# Nanobody variants against histidinol-phosphatase

The target was histidinol-phosphatase from Bacillota.

Target sequence: MKTLSDYHVHTSFSGDSNTSPETMIQQAAARGIRHICLTDHMDYDYTEGDVCFEFDPKEYFHRILPLRERYRDQIDVAIGIELGLQPYLSKKHHNLAFSHSFDFIIGSIHLVHTQDPYFPSYFEGRSEEDAYREYFQCALQNLESYSNFDTFGHLDYVVRYGPAQNRNYSYEKYRDIIDEILRSLIRRDIGLEINTGGYRCGLGTTNPCREIVSRYRELGGKIITLGSDAHSPEYLASQMEQAVRMAKECGFQSHFIFHNRKPEELPL

Starting nanobody, numbered sequentially rather than by an antibody scheme: EVQLVESGGGLVQPGRSLTLSCAASGFTLSDYLAGWYRQAPGKQRELVAAIYGDRIEYADSVKGRFTISRDNAKNSIYLQMNSLRPEDTALYYCAAHDRLYDARYWGQGTQVTVSS

All structures and binding effects described here were computed, not measured.

## CDR1, CDR2 and CDR3 around target Tyr118

Variant 1 carried L33F+H97Y, and there was reason to expect weaker binding than with the starting design, which remained the reference. Leu33 in CDR1 had rested against target Tyr118, Phe119 and Pro120. His97 in CDR3 had contacted target Tyr118 and Tyr161, with a hydrogen bond from its backbone to Tyr118. The variant could not be placed reliably on the target. The larger rings may have crowded this patch, but neither replacement was tested alone.

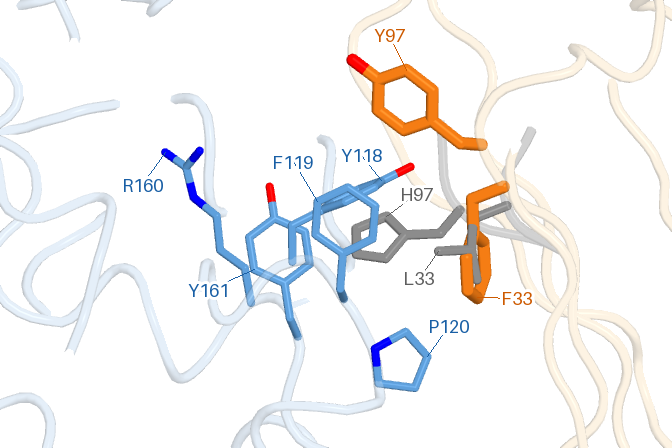
L33F+H97Y is shown near target Tyr118, Phe119, Pro120 and Tyr161, with old side chains gray, new ones orange and target residues blue. The close-ups each come from a single predicted structure, whose polar contacts are dashed; only those that persist from model to model count as bonds in the text.

Variant 2, D98S, beat the reference on predicted affinity by a wide margin and became the new reference. Asp98 in CDR3 had made no lasting contact, and Ser98 only grazed target Tyr118. The gains appeared elsewhere in the loop: binder His97 hydrogen-bonded to the backbone of target Tyr118, binder Arg99 met target Asp16, and binder Asp102 met target Arg200. Removing a charge with no target partner may have let CDR3 settle more closely.

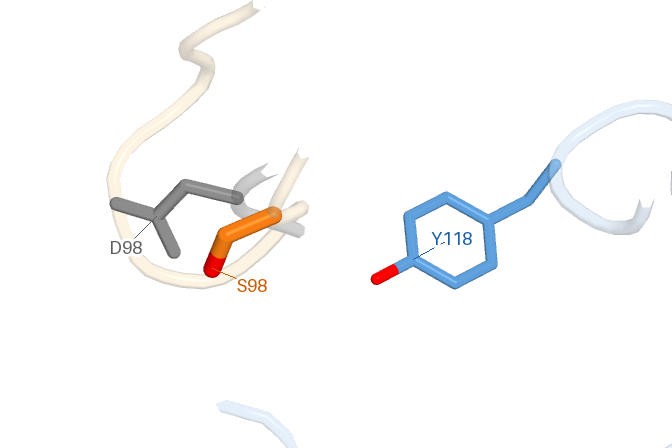
D98S is shown beside target Tyr118.

In variant 3, S98I made the nanobody a much poorer predicted binder than the reference. Where serine had lightly touched target Tyr118, isoleucine gave no dependable bound structure. A bulkier side chain that branches next to the backbone may not have suited the loop's shape. Ser98 was kept.

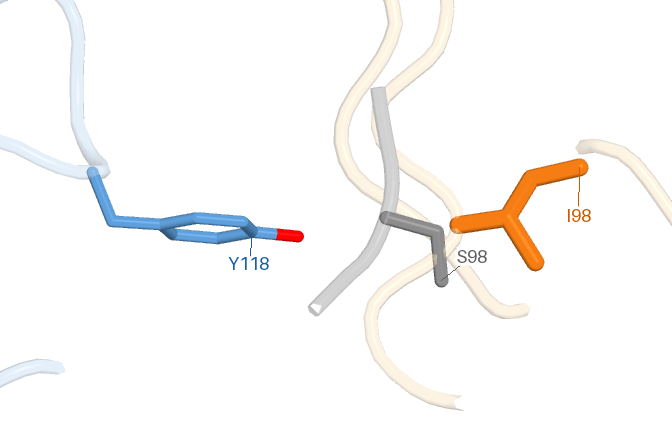
S98I is shown beside target Tyr118.

Variant 4, Y52F, was expected to bind about as strongly as the reference. Tyr52 in CDR2 had lain against target Phe119, while Phe52 only brushed target Tyr118 and Phe119. The replacement removed just a hydroxyl group, which apparently contributed little here. Tyr52 stayed in the reference.

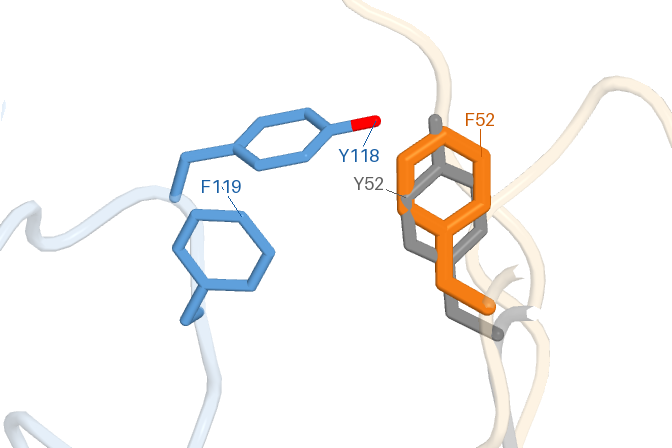
Y52F is shown with target Tyr118 and Phe119.

## Charged side chains and their neighbours in CDR2 and CDR3

Variant 5, D102H+R104I, lost heavily to the reference on predicted affinity and was dropped. Binder Asp102 had formed a salt bridge with target Arg200 and a backbone hydrogen bond with target Cys201, although it lay near the like charge of target Asp229. Binder Arg104 had hydrogen-bonded to the target backbone at Arg160, Tyr161 and Gly162. No trustworthy complex emerged for the variant. An isoleucine side chain cannot donate those bonds, a plausible cost, but the histidine's share was unknown.

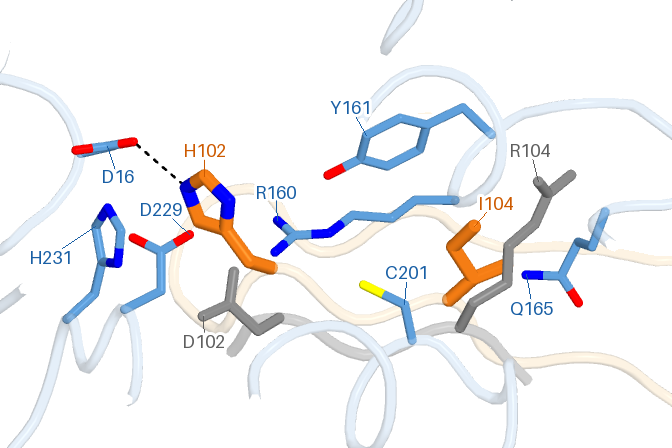
D102H+R104I is shown among target Arg160, Tyr161, Gln165, Cys201 and Asp229.

In variant 6, R55S produced a far poorer modelled binder than the reference and was not kept. Arg55 in CDR2 had formed a salt bridge with target Glu48, leaned on target Phe119 and hydrogen-bonded to target Ser121. Ser55, probably too short to reach them, held no stable contact. New contacts from binder Gln44 to the target Glu128 backbone and from binder Arg99 to target Phe119 did not compensate.

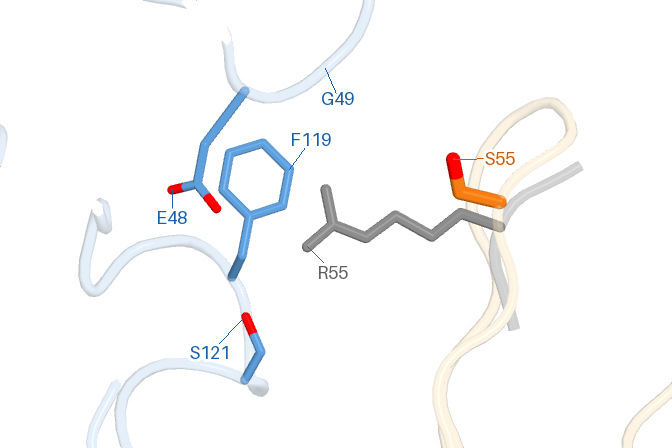
R55S is shown with target Glu48, Phe119 and Ser121.

Variant 7 combined E57R+D102S, and there was reason to expect much weaker binding, so the reference stood. In CDR2, Arg57 still touched target Ser121 and gained a salt bridge with target Glu124, but lost the glutamate's hydrogen bond to the Ser121 backbone. Binder Ser102 exchanged the salt bridge with target Arg200 for a hydrogen bond, lost the backbone bond to target Cys201 and gained a bond to the target Asp229 backbone. These mixed changes did not clearly explain so large a loss.

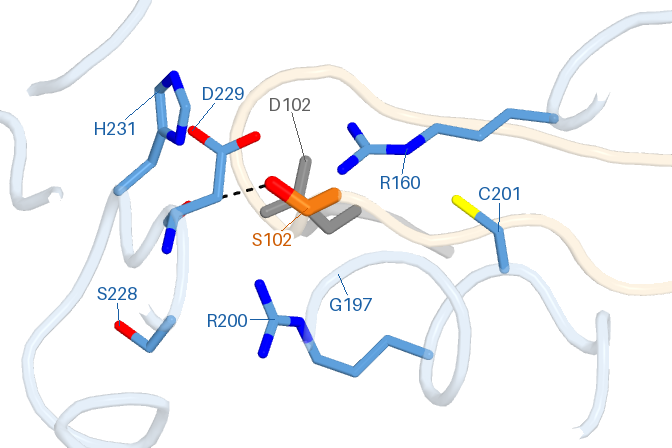
D102S is shown among target Arg200, Cys201, Asp229 and His231.

Variant 8, S98Y, fell far behind the reference on computed affinity. The serine's glancing contact with target Tyr118 gave way to a complex too uncertain to interpret. Together with the isoleucine result, this suggested little room at binder position 98, and serine was again retained.

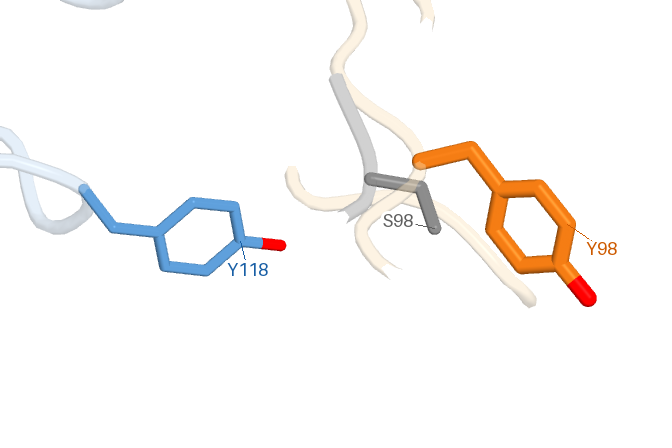
S98Y is shown beside target Tyr118.

In variant 9, R99Q+D102T made a much poorer predicted binder than the reference and was set aside. Binder Arg99 had formed a salt bridge with target Asp116, hydrogen-bonded to target Tyr46 and lain against target Asp16 and Tyr118. Binder Asp102 had paired with target Arg200. The new contacts could not be assigned with confidence. Both replacements removed a salt-bridging charge, so either or both could have been responsible.

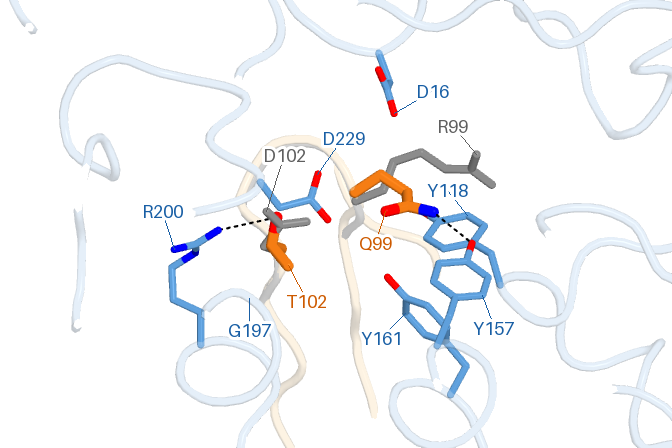
R99Q+D102T is shown with target Asp16, Tyr118, Arg200 and Asp229.

## CDR3 beside target Tyr235 and Asp229

Variant 10, Y101W, was expected to bind more weakly than the reference and was not carried forward. Binder Tyr101 had rested on target Tyr235. Trp101 kept that contact, reached target Glu234 and hydrogen-bonded through its backbone to target Arg200. The contacts did not account for the loss, a reminder that touching more of the target need not help.

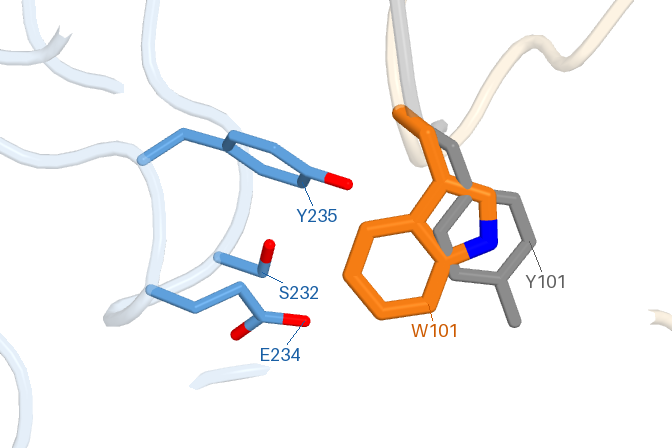
Y101W is shown with target Ser232, Glu234 and Tyr235.

Variant 11, Y101E+D102V, won on predicted affinity and became the reference. Binder Glu101 preserved the tyrosine's contact with target Tyr235 and added a hydrogen bond to it, despite the nearby negative charge of target Glu234. Binder Val102 gave up the aspartate's salt bridge and nestled against target Gly197, Asp229 and His231. The backbones of binder residues 101, 102 and 104 all hydrogen-bonded to target Arg200. A compact, neutral side chain may have relieved repulsion from target Asp229, but the gain could be credited only to the pair.

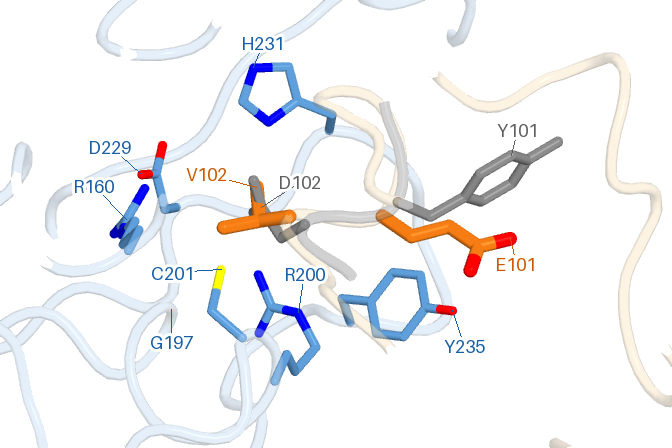
Y101E+D102V is shown among target Gly197, Arg200, Asp229, His231 and Tyr235.

## The CDR2 and CDR3 contact patches

In variant 12, R55L made the nanobody a poorer predicted binder than the reference, and arginine was kept. In this reference, binder Arg55 had only leaned on target Phe119. Leu55 found no consistent partner, and binder Leu100 lost contact with target His231. With serine and leucine both unfavorable, the position seemed to need arginine's reach, its charge or both.

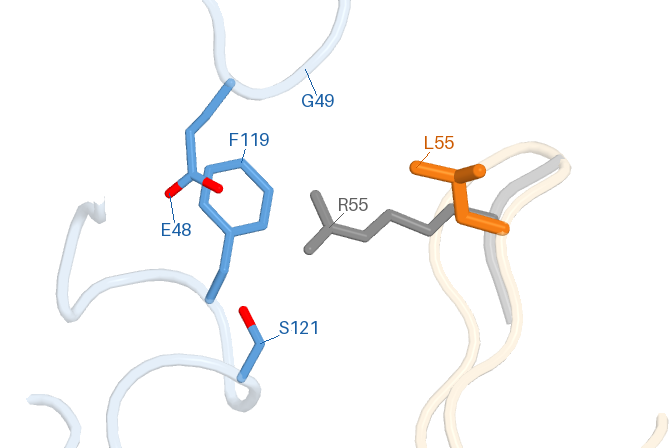
R55L is shown with target Glu48, Phe119 and Ser121.

For variant 13, V102E, there was reason to expect much weaker binding, so valine stayed. Binder Glu102 traded the valine's packing for a salt bridge with target Arg160, a hydrogen bond to target Tyr161 and a backbone bond with target Cys201. It also put a negative charge back beside target Asp229. Binder Arg99 and Leu100 lost contact with target Phe53 and His231, respectively, and binder Glu101 lost its hydrogen bond to target Tyr235. Repulsion and extra length may have shifted the loop at a cost that outweighed the new bonds.

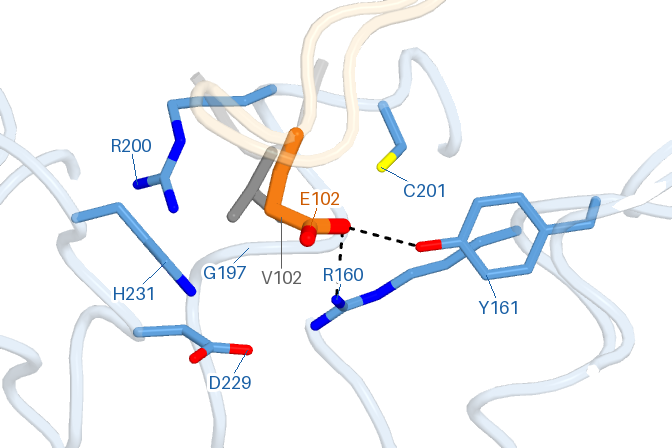
V102E is shown among target Arg160, Tyr161, Cys201, Asp229 and His231.

Variant 14, Y52E, beat the reference on modelled affinity and took its place. Binder Tyr52 had by then only skimmed target Phe119, whereas Glu52 lay against target Tyr118 and hydrogen-bonded to it. Phenylalanine had earlier tied with tyrosine, so the ring was probably worth less here than a flexible side chain able to accept a hydrogen bond.

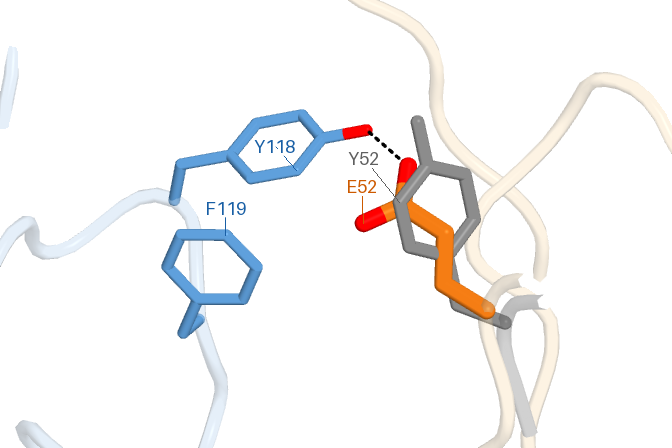
Y52E is shown with target Tyr118 and Phe119.

In variant 15, R104L gave a far poorer predicted binder than the reference and was dropped. Binder Leu104 still touched target Gln165 and Cys201, but lost the arginine's hydrogen bonds to the target backbone at Arg160, Tyr161, Gly162 and Arg200. Framework Tyr37 also lost contact with target Pro163. This single replacement isolated the importance of binder Arg104, probably because its guanidinium group can donate to several backbone carbonyls at once.

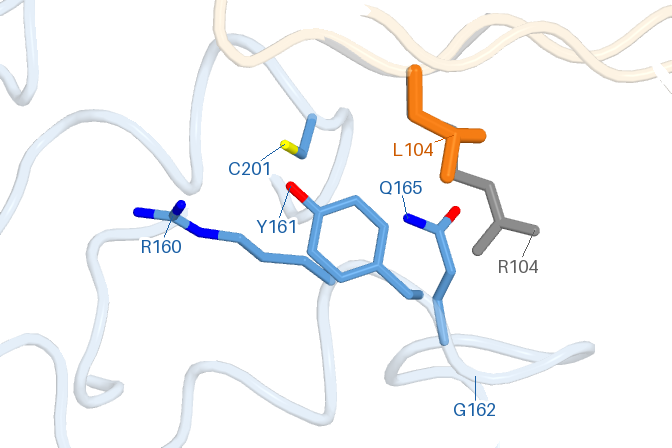
R104L is shown with target Arg160, Tyr161, Gly162, Gln165 and Cys201.

Variant 16, E101Y+A103L, was expected to bind more weakly than the reference and was not kept. Binder Tyr101 retained its backbone bond to target Arg200 and contact with target Tyr235, but lacked the glutamate's hydrogen bond to Tyr235. Binder Leu103 pressed against target Arg200, where alanine had only grazed target Arg200 and Cys201. The missing bond or the added bulk could have explained the loss.

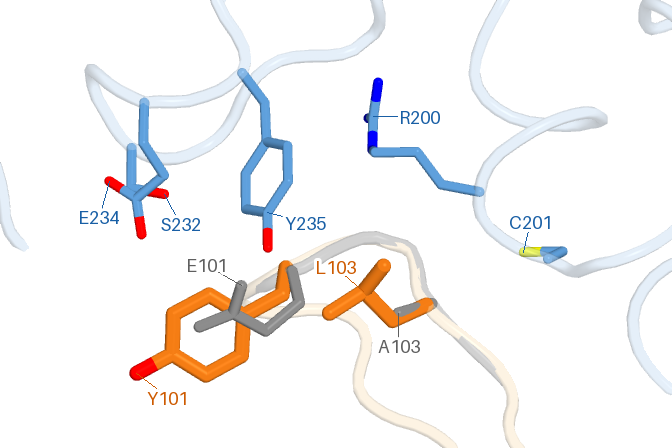
E101Y+A103L is shown with target Arg200, Cys201, Glu234 and Tyr235.

## The interface as a whole

The best design was variant 14, carrying Y52E+D98S+Y101E+D102V. Its predicted binding was far better than the starting design's, and its interface was modelled with confidence.

Best sequence: EVQLVESGGGLVQPGRSLTLSCAASGFTLSDYLAGWYRQAPGKQRELVAAIEGDRIEYADSVKGRFTISRDNAKNSIYLQMNSLRPEDTALYYCAAHSRLEVARYWGQGTQVTVSS

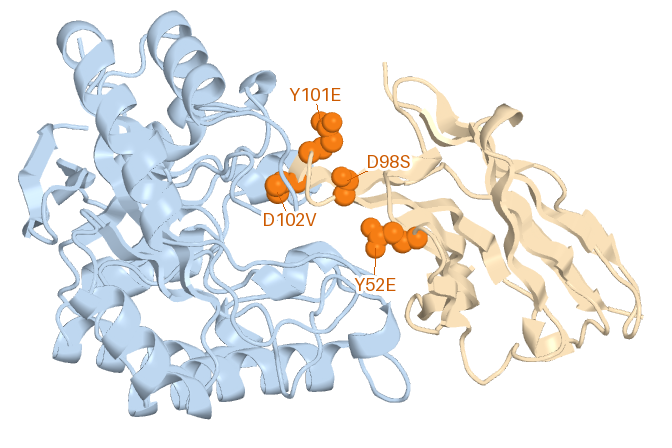
The whole complex is shown with the target pale blue, the binder pale orange and the side chains of Y52E+D98S+Y101E+D102V as orange spheres.

The predictions favored arginine at binder position 104, against the target backbone from Arg160 to Gly162, and at position 55, beside target Glu48 and Phe119. Binder Leu33, His97 and Arg99 surrounded target Tyr118 and appeared worth keeping, as did binder Glu57, though each was changed only in a pair. Also favored were a small, neutral serine at 98 and a hydrogen-bonding glutamate at 52. Glutamate at 101, facing target Tyr235, did well together with compact, uncharged valine at 102.

The predictions argued against aspartate or bulky side chains at binder position 98, tryptophan at 101, glutamate at 102 beside target Asp229, and shorter, uncharged substitutes for the arginines at 55 and 104.